Interviewer: What is the target, and where does the binder sit?

Designer: It is a bacterial addiction module antidote protein of the HigA family. The binder, a nanobody, covers a loop near its N-terminus and the neighboring helical surface. Every structure and binding effect described here is computed, not measured.

Interviewer: The target sequence is: MRKKRLEAIHPGEVLLEEFLKPMDLSQNRLALDISVPPRRINEIVLGKRSITADTALRLSAYFGTSARFWMGLQSQYDLDVKAAELGNRLTREVNPRENANRKDGRRPGRKQQVA

The starting nanobody is: QVQLVESGGALVQPGGSLRLSCAASGFAVSNAYMRWYRQAPGKEREWVAAITAIRGRPTYEDSVKGRFTISRDDARNTVYLQMNSLKPEDTAVYYCAALIFFRVGGKLDVNPSFHWGQGTQVTVSS

Backbone model:
């Protein structure tokens, strides 16, 4: 379990620690109750599978959360992991729109459809 | 405004004890999944301990289990890390972080941002 606890928080950790364990609810019981294969729940808890919209809706109906609760956790996890993976590539490879309009590249003929 | 402020870091001898505090503002600590992390010089940040919003249940990374205790004081809106039997390998900047839950129309929702404090330095050295 501890090896699943990387710096970024997978939604499966939240499912396990904030819902399943306090309710003494097994992964198999959850899977049965929301009509999904047990492997789906297990892989989510282990951080091997993303929460999809289908799973988010099922979990929200079951636990009384919003579906955005689960989708938000997944979205933040995906961003955290990708940001770490990209490192300085994002700054190097992407020129923000405000800098692209700046006259530092005072190239003759560059226009913004001016009249 | 969400804010987390760590304090209590100090220089201690091996075998000593420290208590770190994480004072929160802008949310109730009882509504957040909270973790302590640490970052040693030249290493990546690693999780240390967590405390759940529901029931305040603690969990620990194996290397600190039995030596560290995470706890929560709802009245002071503060999370603590009691560190005993400190070793030189515990030397790091310690950070607290929070996933904040809230309710919209009675349904649980989450602030998608994982909020971090500024860190407090712990040094374990003879």
């Amino acid at each position: 379990m501890r090896k699943k606890r990387l710096e970024a928080i997978h939604p499966g950790e939240v499912l396990l620690e904030e819902f399943l364990k306090p309710m003494d609810l097994s992964q198999n019981r959850l899977a049965l109750d929301i009509s999904v294969p047990p492997r789906r729940i297990n892989e989510i808890v282990l951080g091997k599978r993303s929460i999809t919209a289908d799973t988010a809706l099922r979990l929200s109906a079951y636990f009384g959360t919003s579906a955005r609760f689960w989708m938000g956790l997944q979205s933040q996890y995906d961003l955290d992991v990708k940001a770490a993976e990209l490192g300085n590539r994002l700054t190097r490879e992407v020129n923000p729109r405000e800098n692209a309009n700046r006259k530092d590249g005072r190239r003759p003929g560059r226009k913004q459809q001016v009249a | 405004q969400v804010q987390l402020v760590e304090s209590g870091g100090a220089l201690v001898q091996p075998g000593g004890s420290l208590r770190l505090s994480c004072a929160a503002s802008g949310f109730a600590v009882s509504n957040a999944y909270m973790r302590w992390y640490r970052q040693a010089p030249g290493k990546e940040r690693e999780w240390v301990a967590a405390i759940t919003a529901i029931r305040g249940r603690p969990t620990y990374e194996d290397s600190v289990k039995g030596r560290f205790t995470i706890s929560r004081d709802d009245a002071r809106n503060t999370v603590y890390l009691q560190m005993n039997s400190l070793k030189p390998e515990d030397t790091a900047v310690y950070y607290c972080a929070a996933l904040i839950f809230f309710r919209v129309g009675g349904k649980l929702d989450v602030n998608p941002s994982f909020h971090w404090g500024q860190g407090t330095q712990v040094t374990v050295s003879s």

Numbering runs sequentially along each chain, not by an antibody scheme. What does the nanobody's first step, T59Y/L108F, do?

Designer: It is predicted to be severely damaging. L108 in CDR3 originally rests against target T65 and F69 and pairs its backbone with target S66, while T59 makes little contact. The variant has no reliable pose, so contacts cannot identify the cause.

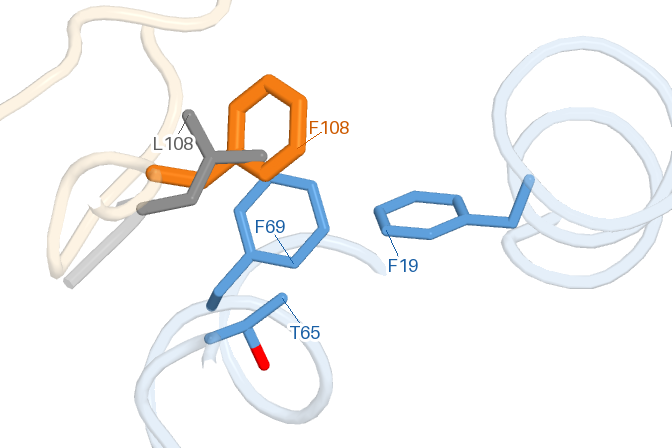
L108F beside target F19, T65 and F69, with the old side chain gray, the new one orange and target residues blue. Dashes in these pictures mark polar contacts in a single prediction; only those that persist from model to model count as bonds in the text.

Interviewer: And R35L/L108S?

Designer: The modelled interaction gets weaker. Leucine loses R35's salt bridge to target E13 and hydrogen bond to the target L6 backbone, while the small serine only grazes target S66. Either loss could be responsible.

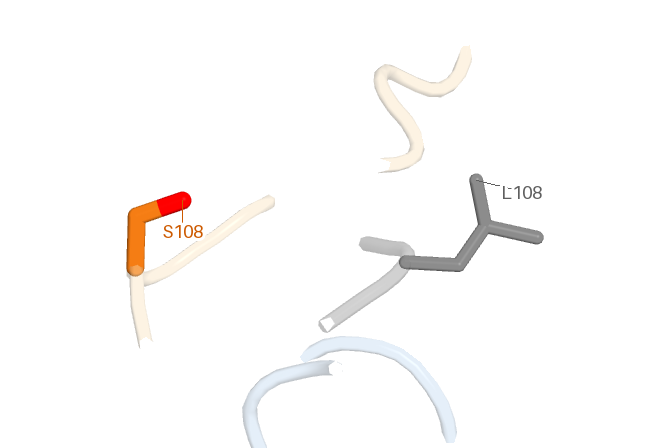
L108S, with the old binder laid onto the new pose.

Interviewer: What about R55G/F101L?

Designer: The pair is predicted to be tolerated, without gain, and is not kept. Leucine touches target V14, E18 and F69 as phenylalanine does, suggesting the ring is dispensable. Glycine gives up R55's contacts with target P22.

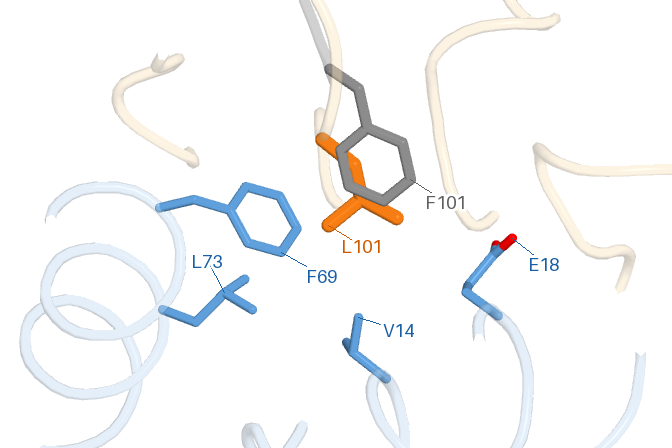
F101L with target V14, E18, F69 and L73.

Interviewer: How does F101V/L108Y fare?

Designer: It is predicted to weaken binding greatly. The shorter valine reaches only target F69. Tyrosine meets target F19 and F69 and hydrogen-bonds to target E18, but the backbone pairing with target S66 disappears, perhaps because its bulk displaces the loop.

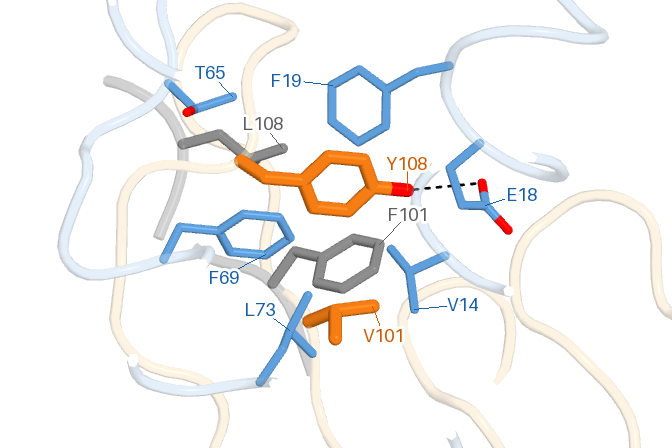
F101V/L108Y among target V14, E18, F19, T65, F69 and L73.

Interviewer: And A53Y/F101K?

Designer: That is computed to be highly unfavorable, with no dependable pose. Lysine may bring charge into F101's largely nonpolar patch, and tyrosine may crowd the spot where A53's backbone bonds to target E18.

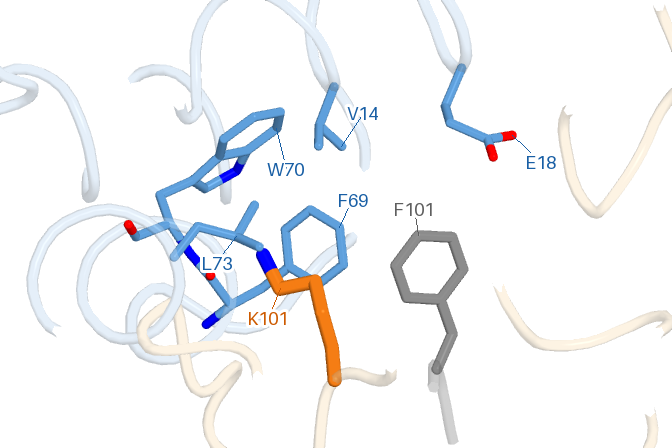
F101K laid onto the earlier pose, near target V14, E18, F69, W70 and L73.

Interviewer: What happens with Y33D/D109E?

Designer: It is predicted to strengthen binding and becomes the best design so far. The longer E109 keeps the hydrogen bond to target S66 and adds a salt bridge to target R68, while binder P112 and S113 engage target Q76. These gains may outweigh D33, which abandons tyrosine's broad contacts and puts negative charge near target E18.

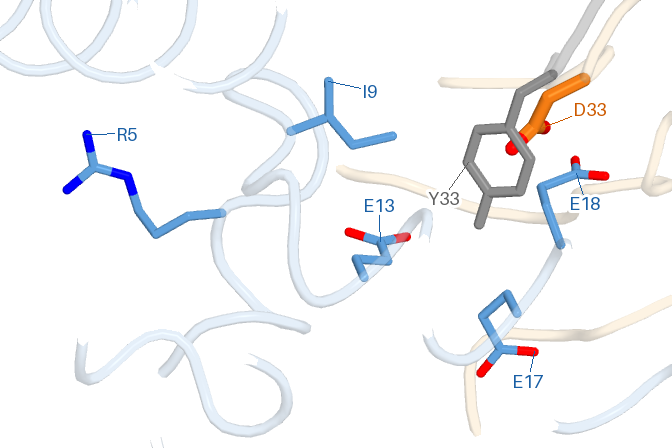
Y33D with target R5, I9, E13, E17 and E18.

Interviewer: From there, what does I54N/S113Q do?

Designer: The modelled interaction gets stronger, and both substitutions carry forward. In CDR2, asparagine retains isoleucine's contacts and adds a hydrogen bond to the target E18 backbone, a plausible source of the gain. Q113 still touches target Q76 but lacks serine's hydrogen bond.

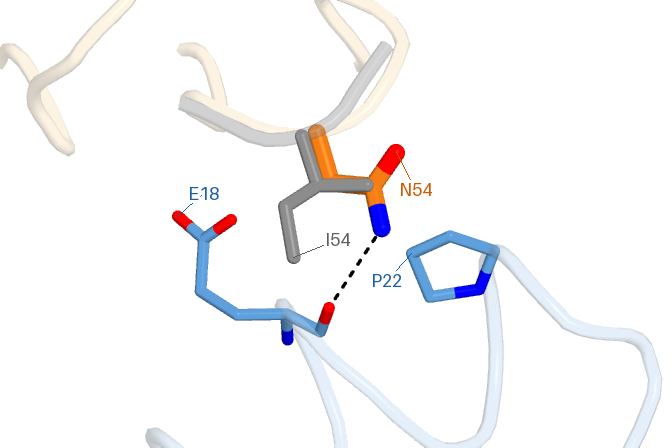
I54N beside target E18 and P22.

Interviewer: And A53K/L108Y?

Designer: This step is predicted to destabilize the complex severely, and no trustworthy pose emerges. L108 nestles against target F19, T65 and F69, with backbone bonds to target G64 and S66. A ring may not fit there, though lysine replacing the small A53 could also contribute.

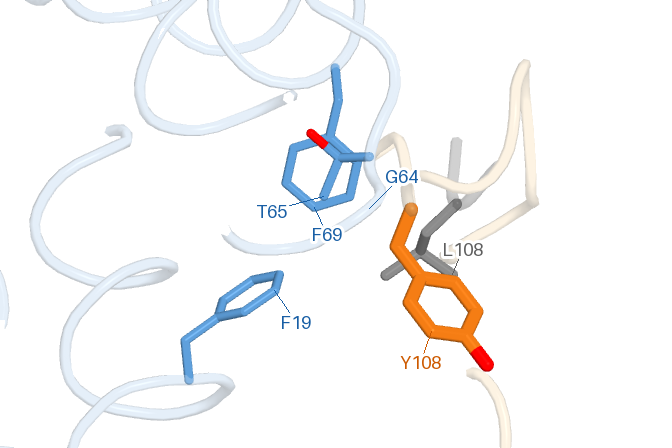
L108Y laid onto the earlier pose, near target F19, G64, T65 and F69.

Interviewer: What about R35Y/V110Y?

Designer: It is predicted to be very damaging, again without a reliable pose. Tyrosine cannot reproduce R35's salt bridge to target E13, and may be too large for V110's place against target F69 and L73.

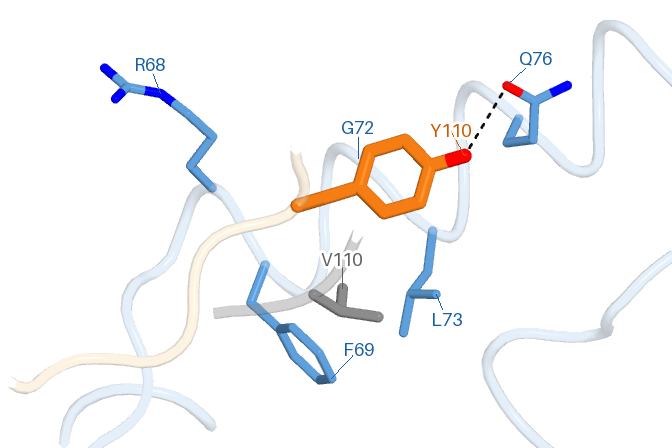
V110Y with target R68, F69, G72, L73 and Q76.

Interviewer: How does D33G/P112W do?

Designer: It is computed to be strongly unfavorable. Tryptophan keeps proline's contacts with target G72, L73 and Q76 and adds target R68, while glycine hardly reaches target E18. Those contacts don't explain the drop, though binder N54 losing its bonds to target E18 may contribute.

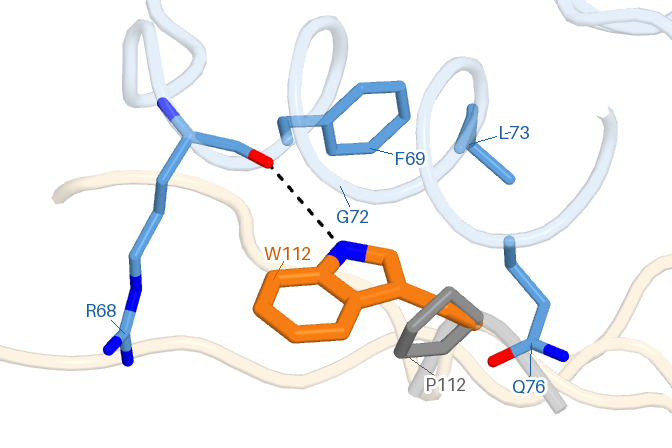
P112W beside target R68, F69, G72, L73 and Q76.

Interviewer: And D33Y/F114L?

Designer: This pair is predicted to stabilize the complex and becomes the best design so far. Restoring tyrosine removes a likely repulsion, covers target I9, E13, E17 and E18, and hydrogen-bonds to target R5 and E13. L114 keeps phenylalanine's contact with target I9 but not E7. Tyrosine seems the likelier contributor, though its effect is not isolated.

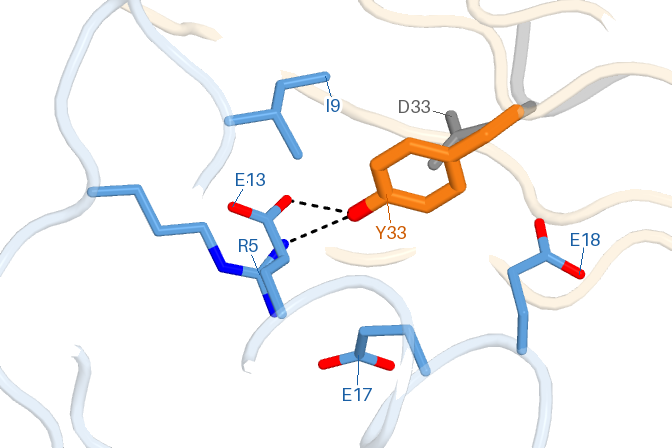
D33Y among target R5, I9, E13, E17 and E18.

Interviewer: What does R103E/Q113P do?

Designer: It is predicted to weaken binding. Proline loses most of glutamine's contact with target Q76, and glutamate loses R103's faint touch on target G64. Binder F101 and L108 also shed contacts, so CDR3 may sit less snugly.

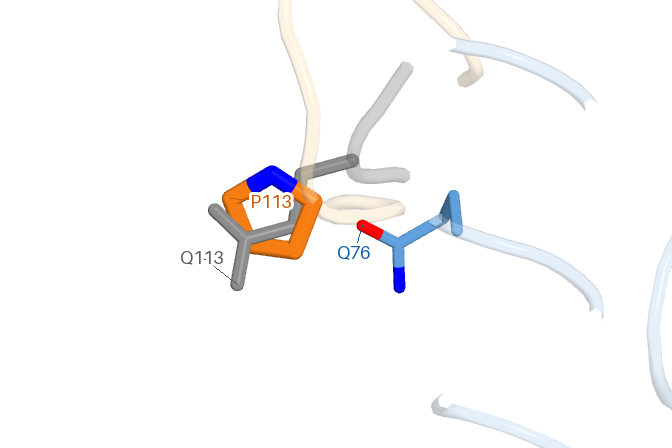
Q113P beside target Q76.

Interviewer: And V110A/L114R?

Designer: Predicted binding is essentially unchanged, so neither is kept. Alanine still touches target F69 and L73. Arginine stays against target I9 and adds salt bridges to target E7 and D80, perhaps offset by the cost of stripping water from those charges.

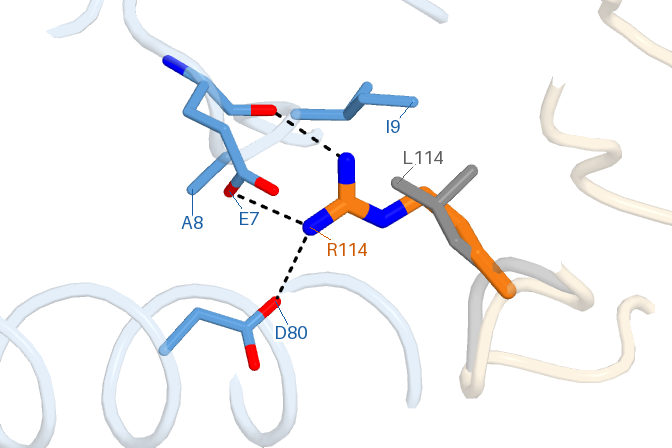
L114R with target E7, A8, I9 and D80.

Interviewer: How about G106R/V110L?

Designer: The modelled interaction gets weaker. Binder position 106 only brushes target G64 either way, and leucine adds target G72 to valine's contacts. The cause is unclear, although extra bulk or the loss of a flexible glycine might strain the loop.

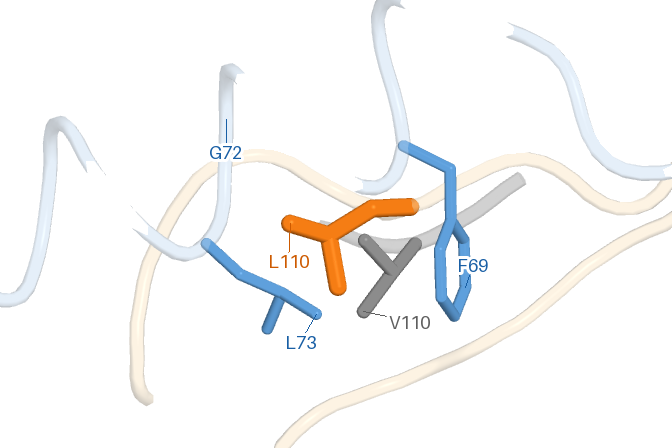
V110L beside target F69, G72 and L73.

Interviewer: And A53S/R57F?

Designer: It is computed to be neutral and is not carried forward. Serine keeps the backbone bond to target E18 and adds one from its hydroxyl. Phenylalanine trades arginine's marginal contact with target K21 for contact with target P22.

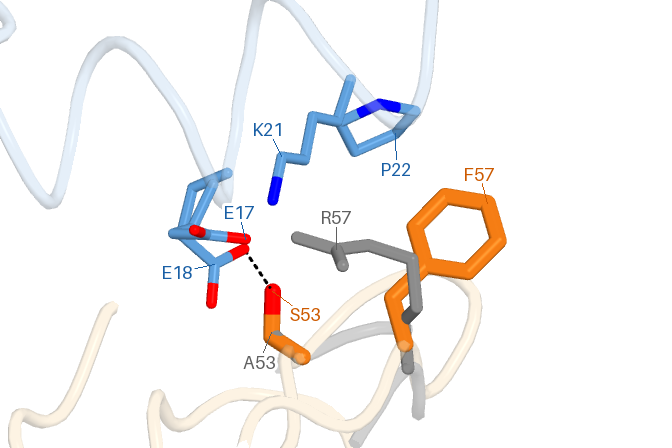
A53S/R57F with target E17, E18, K21 and P22.

Interviewer: What happens with R35Q/L108T?

Designer: It is predicted to destabilize the complex greatly, and the pose shifts. Neutral glutamine loses the salt bridge to target E13 and the bonds to the target L6 and E7 backbone. Threonine retains only target F69, without leucine's backbone pairing, so two anchors appear to loosen together.

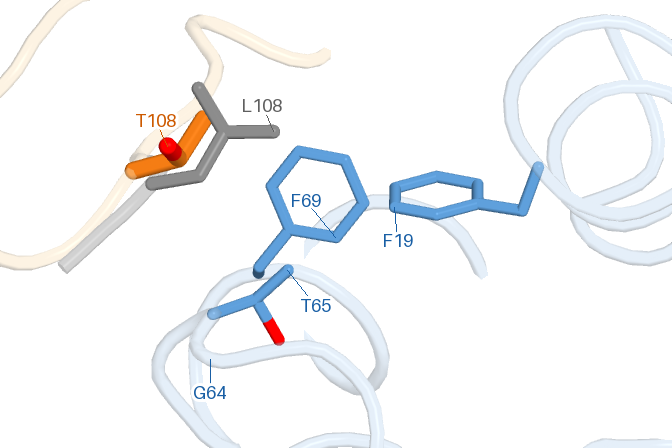
L108T with target F19, G64, T65 and F69.

Interviewer: Which design ranks highest overall?

Designer: The one carrying I54N/D109E/S113Q/F114L, with Y33 as at the start. It has a confidently modelled interface and is predicted to bind far more strongly than the starting nanobody.

Its sequence is: QVQLVESGGALVQPGGSLRLSCAASGFAVSNAYMRWYRQAPGKEREWVAAITANRGRPTYEDSVKGRFTISRDDARNTVYLQMNSLKPEDTAVYYCAALIFFRVGGKLEVNPQLHWGQGTQVTVSS

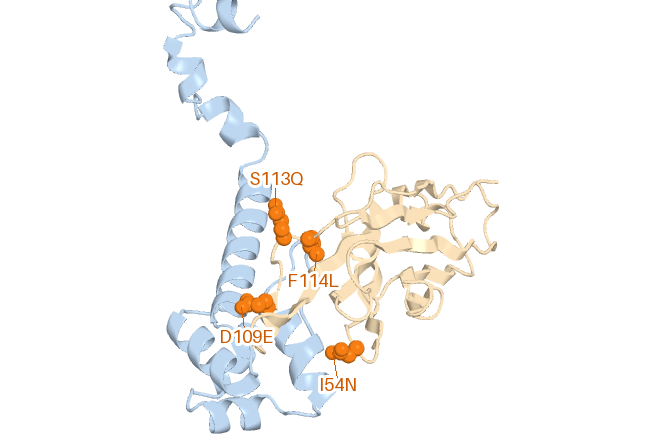
The final complex, with the target pale blue, the binder pale orange and side chains that differ from the start as orange spheres.

Interviewer: What does this target want from a binder?

Designer: Substitutions come in pairs, so individual preferences are inferences. In CDR1, the predictions favor arginine at 35, pairing with target E13, and probably tyrosine at 33, spreading across the same helix. Framework Y37, R45 and W116 surround target E7.

In CDR3, they favor moderately sized nonpolar side chains around target F69: leucine at 108, phenylalanine or leucine at 101, and valine or alanine at 110. Glutamate at 109 and asparagine at CDR2 position 54 accompany predicted gains, although their added bonds do not persist in the final model.

The predictions argue against replacing binder R35 or L108, putting lysine or valine at 101 or proline at 113, and adding large side chains at 53, 110 or 112. Extra contacts alone do not ensure stronger predicted binding.